# Fitting a nanobody to an acidic patch on a dioxygenase domain

A surface crowded with carboxylates is awkward to bind. Aspartate and glutamate hold water tightly, so a binder that covers them has to replace that water with salt bridges or hydrogen bonds. The site considered here mixed such acids with arginines and a few small or aliphatic side chains. It belonged to an extradiol ring-cleavage dioxygenase LigAB LigA subunit domain-containing protein from Iodobacter, and the binder was a nanobody.

Target sequence: MNEITSVSLKHEKIRKNLNYRILMQIRDEMIRDPALAMAEYGIHPADVDLLRDGDVEDLKAIADRMTSPIFKLKPISALQQGYGVNMVVFHEMRDAENA

Starting nanobody: EVQLVESGGGLVQAGGSLGLSCSASGLTDRIKFDGWYRQAPGKQREFVARIFRTGFTRYADTVKGRFTISRDNAKNTVYLQMNSLKPEDTAVYYCSSVESRFNRYWGQGTLVTVSS

Folding the sequences together gives this model.
Amino acid sequence: MNEITSVSLKHEKIRKNLNYRILMQIRDEMIRDPALAMAEYGIHPADVDLLRDGDVEDLKAIADRMTSPIFKLKPISALQQGYGVNMVVFHEMRDAENA
Amino acid sequence: EVQLVESGGGLVQAGGSLGLSCSASGLTDRIKFDGWYRQAPGKQREFVARIFRTGFTRYADTVKGRFTISRDNAKNTVYLQMNSLKPEDTAVYYCSSVESRFNRYWGQGTLVTVSS
Repeated sequence: MNEITSVSLKHEKIRKNLNYRILMQIRDEMIRDPALAMAEYGIHPADVDLLRDGDVEDLKAIADRMTSPIFKLKPISALQQGYGVNMVVFHEMRDAENA
Repeated sequence: EVQLVESGGGLVQAGGSLGLSCSASGLTDRIKFDGWYRQAPGKQREFVARIFRTGFTRYADTVKGRFTISRDNAKNTVYLQMNSLKPEDTAVYYCSSVESRFNRYWGQGTLVTVSS
């Protein structure tokens, strides 16, 4: 096994684990206050069954299928102008457009 | 009231294929198909496959690549296509539905026997 292949597999594992932890947090918010979580994270109504009602293995399976981070950082310099940093949602919106 | 009826079980040789179906009545916005579970004699019931309303599916590691879950919404029916069957797949297969994440409902099961 060459080092390039090993680094690529390690990168994928780190991304999947991060996405999984973020999905777990979103699920907790969806259980507490679905309407607020949907608005806050831009959750498509079609995904409510998965995100609120799925078990931990369902969320792990979702994270395992993701090919990119679930979030993108906005420039931190924008905080000087009172803008918030939104860490979640763009991947889900892309998936909903394809459905 | 939710009612689930499994069918399609039987005896099949190892390497063979078998299709199961599950017909449902009483499904609502809150009570939906969950998927399939199985229970071998003397063992705990175990997850096999799940399908969500979005069409997203999940499989147990032991059946990935061999089993396929699908749904026909017009018939209120969920299917499990089982290929490359092994003696270890011998079990009673149960269809499941769920009410939110709190209550799971079961059919009576259908027996699948895989002979060597």

All structures and all effects on binding came from computer prediction, and none was measured. Each mutant was built on the running best and compared with it. Numbering runs sequentially along each chain rather than following an antibody scheme, and CDR1, CDR2 and CDR3 are the nanobody's variable loops.

## Mutant 1: K32I+F52W+T57I

The first mutant made K32 in CDR1 and T57 in CDR2 hydrophobic and enlarged the ring of F52, also in CDR2. The starting nanobody could not be placed reliably on the target, so none of its residues had known partners. The combination was predicted to impair binding. Its placement was also uncertain, and no single change could be blamed.

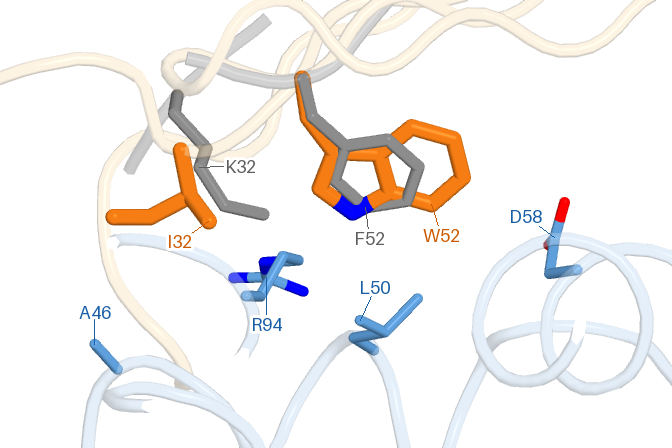
F52W and K32I near target residues A46, L50, D58 and R94, with the old binder overlaid on the new pose, old side chains in gray, new ones in orange and target residues in blue. In every panel, a dashed line is a polar contact in that particular model; the text goes by what most predictions agree on, which may be fewer bonds.

## Mutant 2: R50Y+F56Q+S100Y

Tyrosines replaced R50 in CDR2 and S100 in CDR3, while F56 in CDR2 became a polar glutamine. Predicted binding was impaired, and no dependable pose emerged. Losing a positive charge may have been costly against an acidic surface, but the other changes could equally have been responsible.

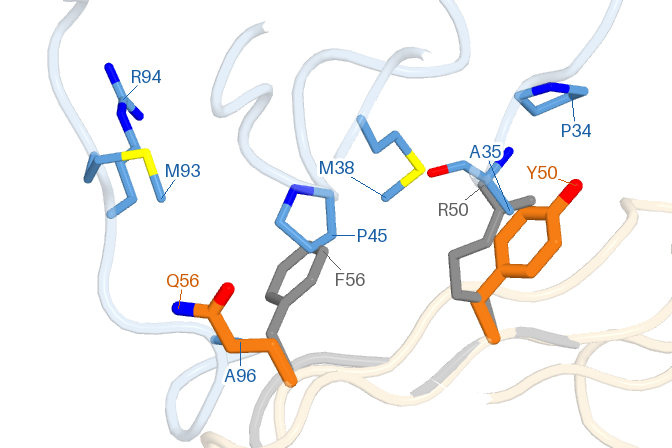
F56Q and R50Y, overlaid on the new pose, with target residues including P34, M38, M93 and R94.

## Mutant 3: F56E

Glutamate took the place of the phenylalanine at position 56 of CDR2. This was predicted to impair binding. There were no trustworthy contacts to consult, though trading a hydrophobic ring for a carboxylate would plausibly suit an acidic site poorly.

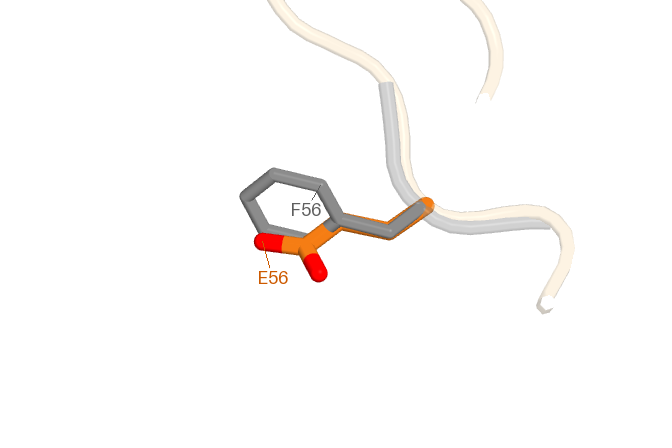
F56E, overlaid on the new pose, with no target residue near enough to draw.

## Mutant 4: F52V+F56Y+R101I

In CDR2, F52 shrank to valine and F56 gained a hydroxyl, while R101 in CDR3 became isoleucine. Together the changes impaired predicted binding. With the pose still unresolved, the effects of the lost ring, the added hydroxyl and the lost charge could not be separated.

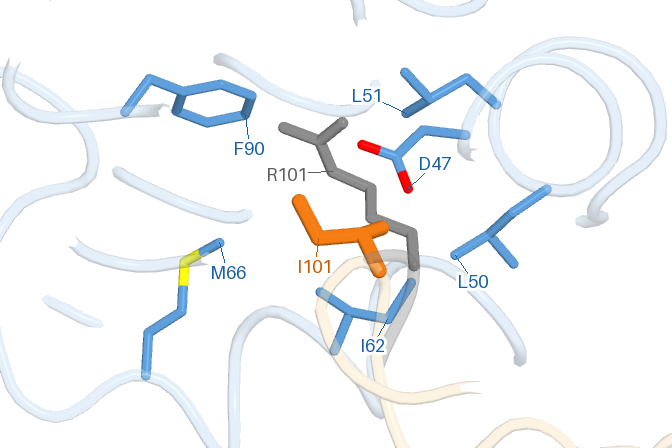
R101I, overlaid on the new pose, with target residues D47, L50, L51, I62, M66 and F90.

## Mutant 5: S100N

The small polar S100 in CDR3 became a somewhat larger asparagine. Predicted binding was essentially unchanged, so the starting design remained the running best. The nanobody still lacked a clear placement, but this position seemed to accept either polar side chain.

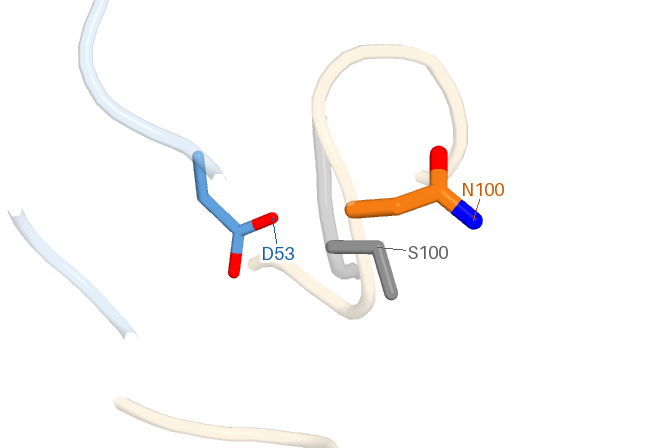
S100N with target residue D53.

## Mutant 6: R50G

Glycine removed the entire side chain of R50 in CDR2. The change was predicted to impair binding and left the pose uncertain. The missing charge, the missing bulk or a floppier backbone could each have contributed.

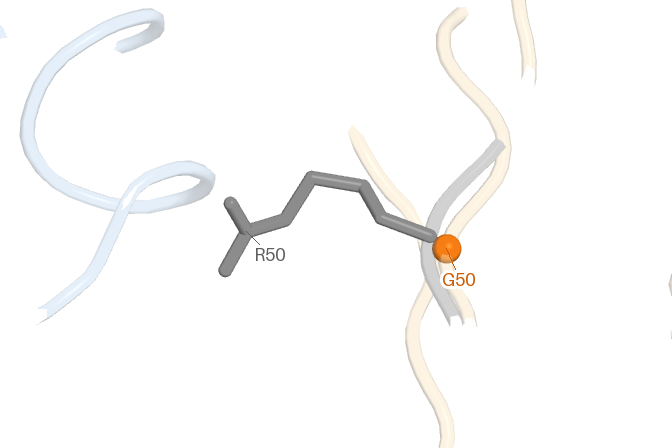
R50G, overlaid on the new pose, with no target residue within drawing range.

## Mutant 7: R58H

Another CDR2 arginine, R58, became histidine, which is shorter and mostly uncharged at neutral pH. Binding was predicted to suffer. No reliable interface showed why, although a long cation is a more natural partner for carboxylates.

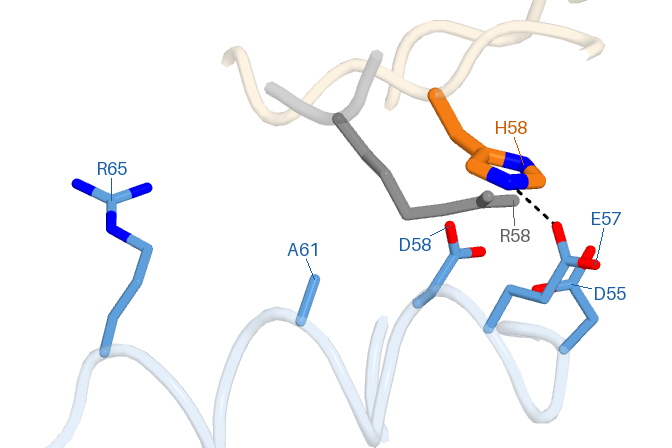
R58H with target residues D55, E57, D58, A61 and R65.

## Mutant 8: F56M

Methionine kept the nanobody's position 56 hydrophobic but exchanged its ring for a flexible chain. This impaired predicted binding, again without a credible pose. Taken with F56E, it suggested that the shape of phenylalanine mattered as well as its greasiness.

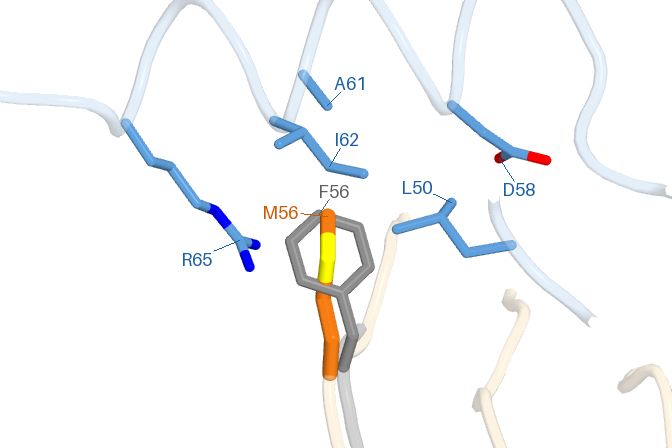
F56M with target residues L50, D58, A61, I62 and R65.

## Mutant 9: R50H

Here the nanobody's R50 became histidine, a compact polar ring. The prediction was for impaired binding, and the placement stayed ambiguous. Since neither glycine nor histidine could stand in, arginine's reach or charge was probably useful.

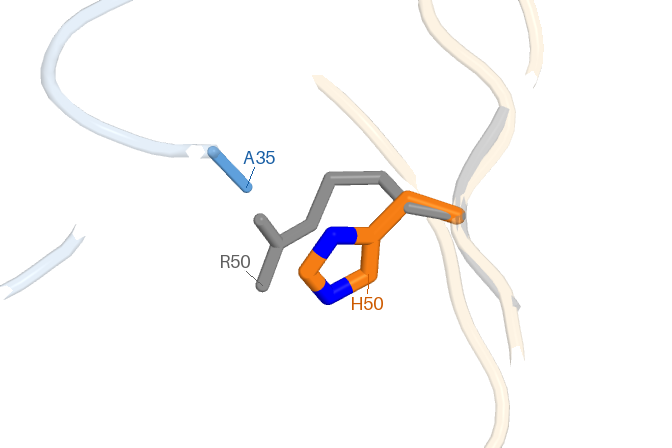
R50H, overlaid on the new pose, with target residue A35.

## Mutant 10: R53D+T54H+R58L

Within CDR2, R53 had its charge reversed, T54 became histidine and R58 became leucine. The set was predicted to impair binding. Contacts could not be assigned, but removing two cations and adding an anion may have made the loop too negative for this site.

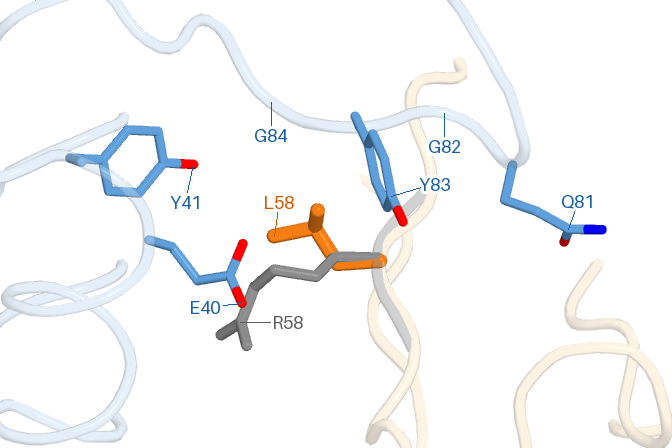
R58L, overlaid on the new pose, with target residues including E40, Y41, Q81 and Y83.

## Mutant 11: K32D

Aspartate reversed the charge of K32 in CDR1. Predicted binding fell below that of the running best. Repulsion from the target's acids was a reasonable guess, though the pose was too doubtful to confirm it.

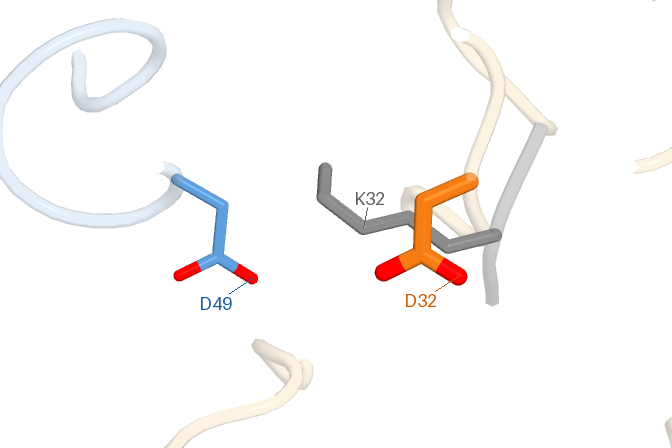
K32D with target residue D49.

## Mutant 12: F56V+R58K+R101Q

This mutant reduced the nanobody's F56 to valine, swapped R58 for another cation and neutralized R101. It was predicted to impair binding and gave no settled pose. Because the changes came together, it remained unknown whether lysine alone could replace R58.

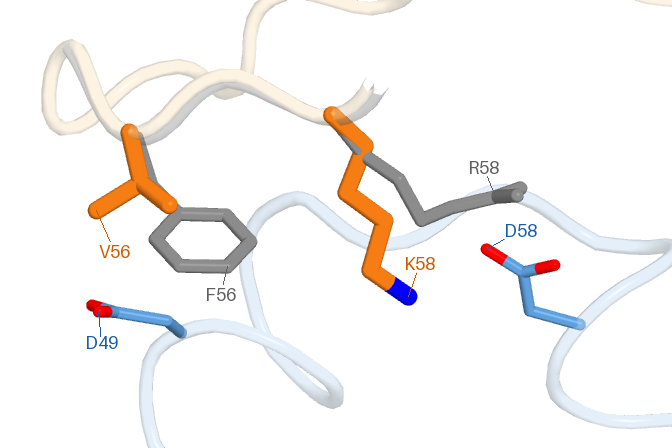
R58K and F56V, overlaid on the new pose, with target residues D49 and D58.

## Mutant 13: R58N

Asparagine offered hydrogen bonding at the nanobody's position 58 without arginine's length or charge. The change impaired predicted binding. Contacts again offered no explanation, but the result agreed with R58H: a shorter polar residue seemed insufficient.

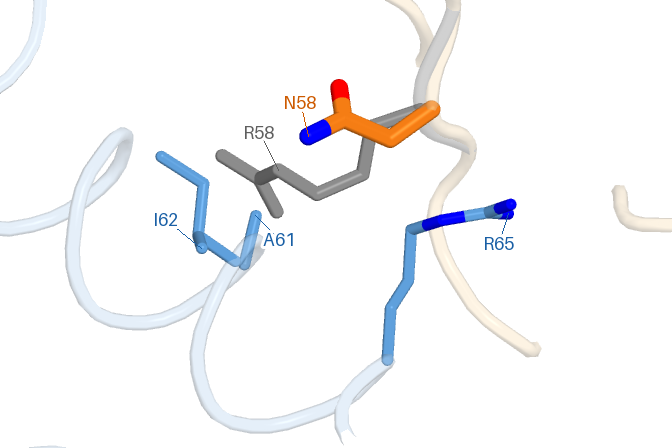
R58N, overlaid on the new pose, with target residues A61, I62 and R65.

## Mutant 14: F52W

F52 in CDR2, which had no established contacts, grew into tryptophan. This was predicted to improve binding, and the mutant became the running best.

The nanobody now adopted a well-defined pose, with W52 lying against the target's D49, L50, D53, G54 and D58. The broader ring probably covered this stretch better, reaching both the leucine and the backbone left accessible by glycine. Tryptophan also carries an NH group, which makes it a better neighbor for carboxylates than phenylalanine.

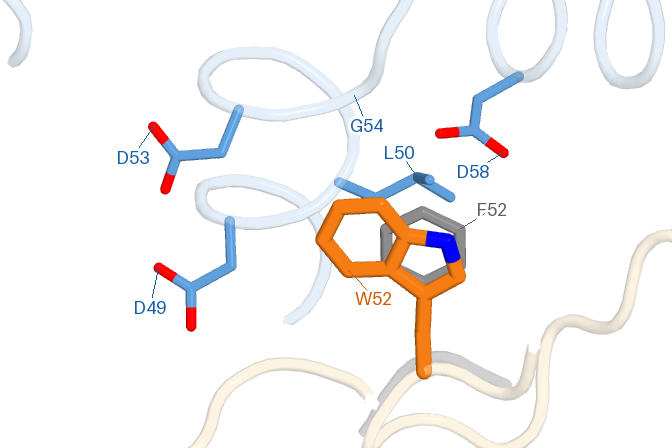
F52W with target residues D49, L50, D53, G54 and D58.

## Mutant 15: R53N+T54N+S100N

With W52 retained, asparagines replaced R53 and T54 in CDR2 and S100 in CDR3. T54 had rested against the target's A46, while the other two had no consistent partners. The trio improved predicted binding and was carried forward.

N53 formed a hydrogen bond to the target's D49, and N54 kept the A46 contact while adding a hydrogen bond to the target's D47. N100 made no lasting contact. Elsewhere, the nanobody's K32 switched its salt bridge from target D53 to D49, and its R101 settled against target D53 while coming near the like-charged target R27.

Short amides appeared well placed to meet the aspartates. The earlier neutral result for S100N also pointed toward the CDR2 pair, although neither member was tested alone.

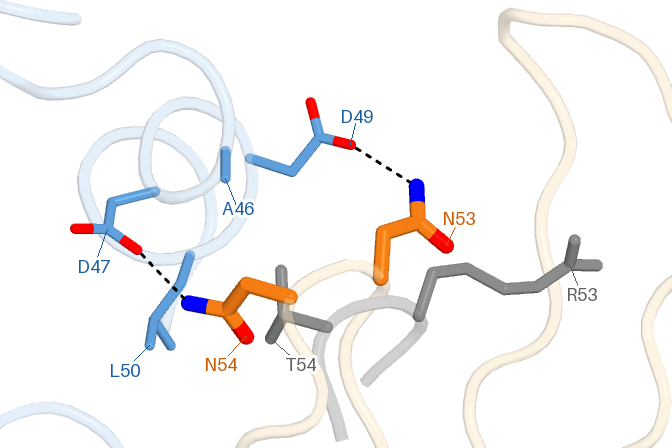
T54N and R53N with target residues A46, D47, D49 and L50.

## Mutant 16: K32I

Isoleucine replaced K32 in CDR1, which had been forming a salt bridge with the target's D49. The change was predicted to improve binding and joined the running best.

I32 now leaned on D49, and the nanobody's R30 took over the salt bridge, despite approaching the target's R52. The nanobody's W52 gained a hydrogen bond to target D58, and its R101 no longer sat near target R27. The benefit probably came from this rearrangement, which added packing while keeping D49 paired. The aspartate tried earlier at position 32 would instead be expected to repel D49.

Mutant 1 had also contained K32I and F52W, but it included T57I and lacked the asparagines. Either difference could have explained its poorer result.

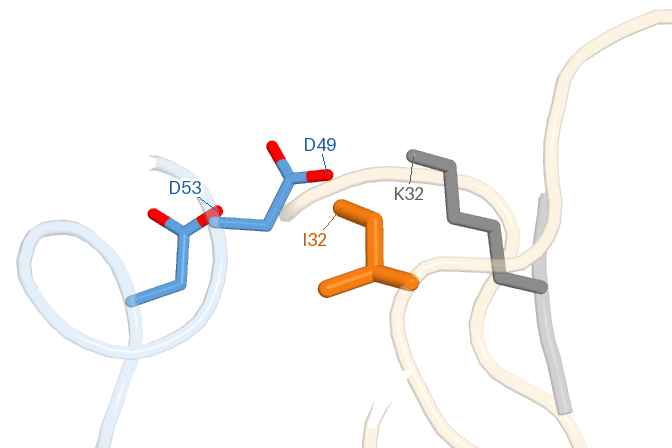
K32I, overlaid on the new pose, with target residues D49 and D53.

## Mutant 17: E99T

Threonine replaced E99, a CDR3 glutamate with no persistent target contact. Binding was predicted to be severely impaired, and the change was discarded. The nanobody lost its defined pose, which direct contacts did not explain. E99 may have helped hold the loop in shape.

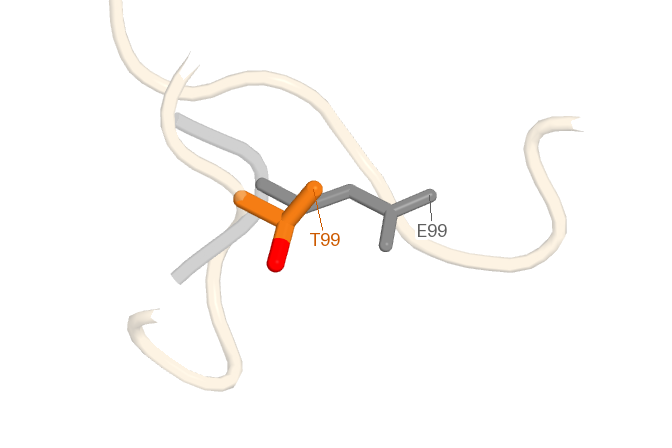
E99T, overlaid on the earlier design's pose, with no target residue close enough to show.

## The final design and what the target wanted

The overall best was mutant 16, carrying K32I+F52W+R53N+T54N+S100N. It was predicted to bind far better than the starting nanobody, with a confidently modelled interface.

Final nanobody: EVQLVESGGGLVQAGGSLGLSCSASGLTDRIIFDGWYRQAPGKQREFVARIWNNGFTRYADTVKGRFTISRDNAKNTVYLQMNSLKPEDTAVYYCSSVENRFNRYWGQGTLVTVSS

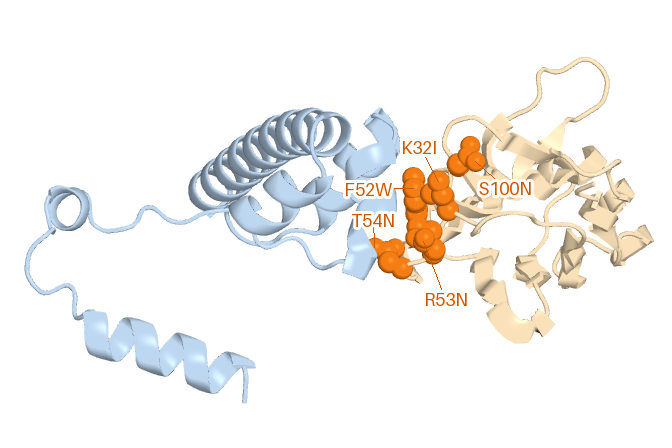
The whole final complex, with the target in pale blue, the binder in pale orange and side chains that differ from the start as orange spheres.

The predictions favored an interface carried by CDR2, with two aromatic anchors. Tryptophan at position 52 covered the target around L50 and G54 and hydrogen-bonded to D58. Phenylalanine at position 56 nestled against the target's L50, A61, I62 and R65, while the backbone of the neighboring T57 hydrogen-bonded to that same arginine.

Around these rings, the predictions favored specific partners for the acids. The nanobody's R50 and R58 both formed salt bridges with target D55 and D58, which may explain why their replacements fared poorly. Asparagines at positions 53 and 54 met target D49 and D47, and in CDR1 a hydrophobic residue suited position 32 with R30 supplying the charge. Placement seemed to matter more than total positive charge, since the final design had given up both K32 and R53.

The predictions argued against replacing the nanobody's R50, F56 or R58, and against putting an acid at position 32 or 56, though those tests all preceded a reliable pose. They also favored keeping E99, even though it had no steady partner on the target.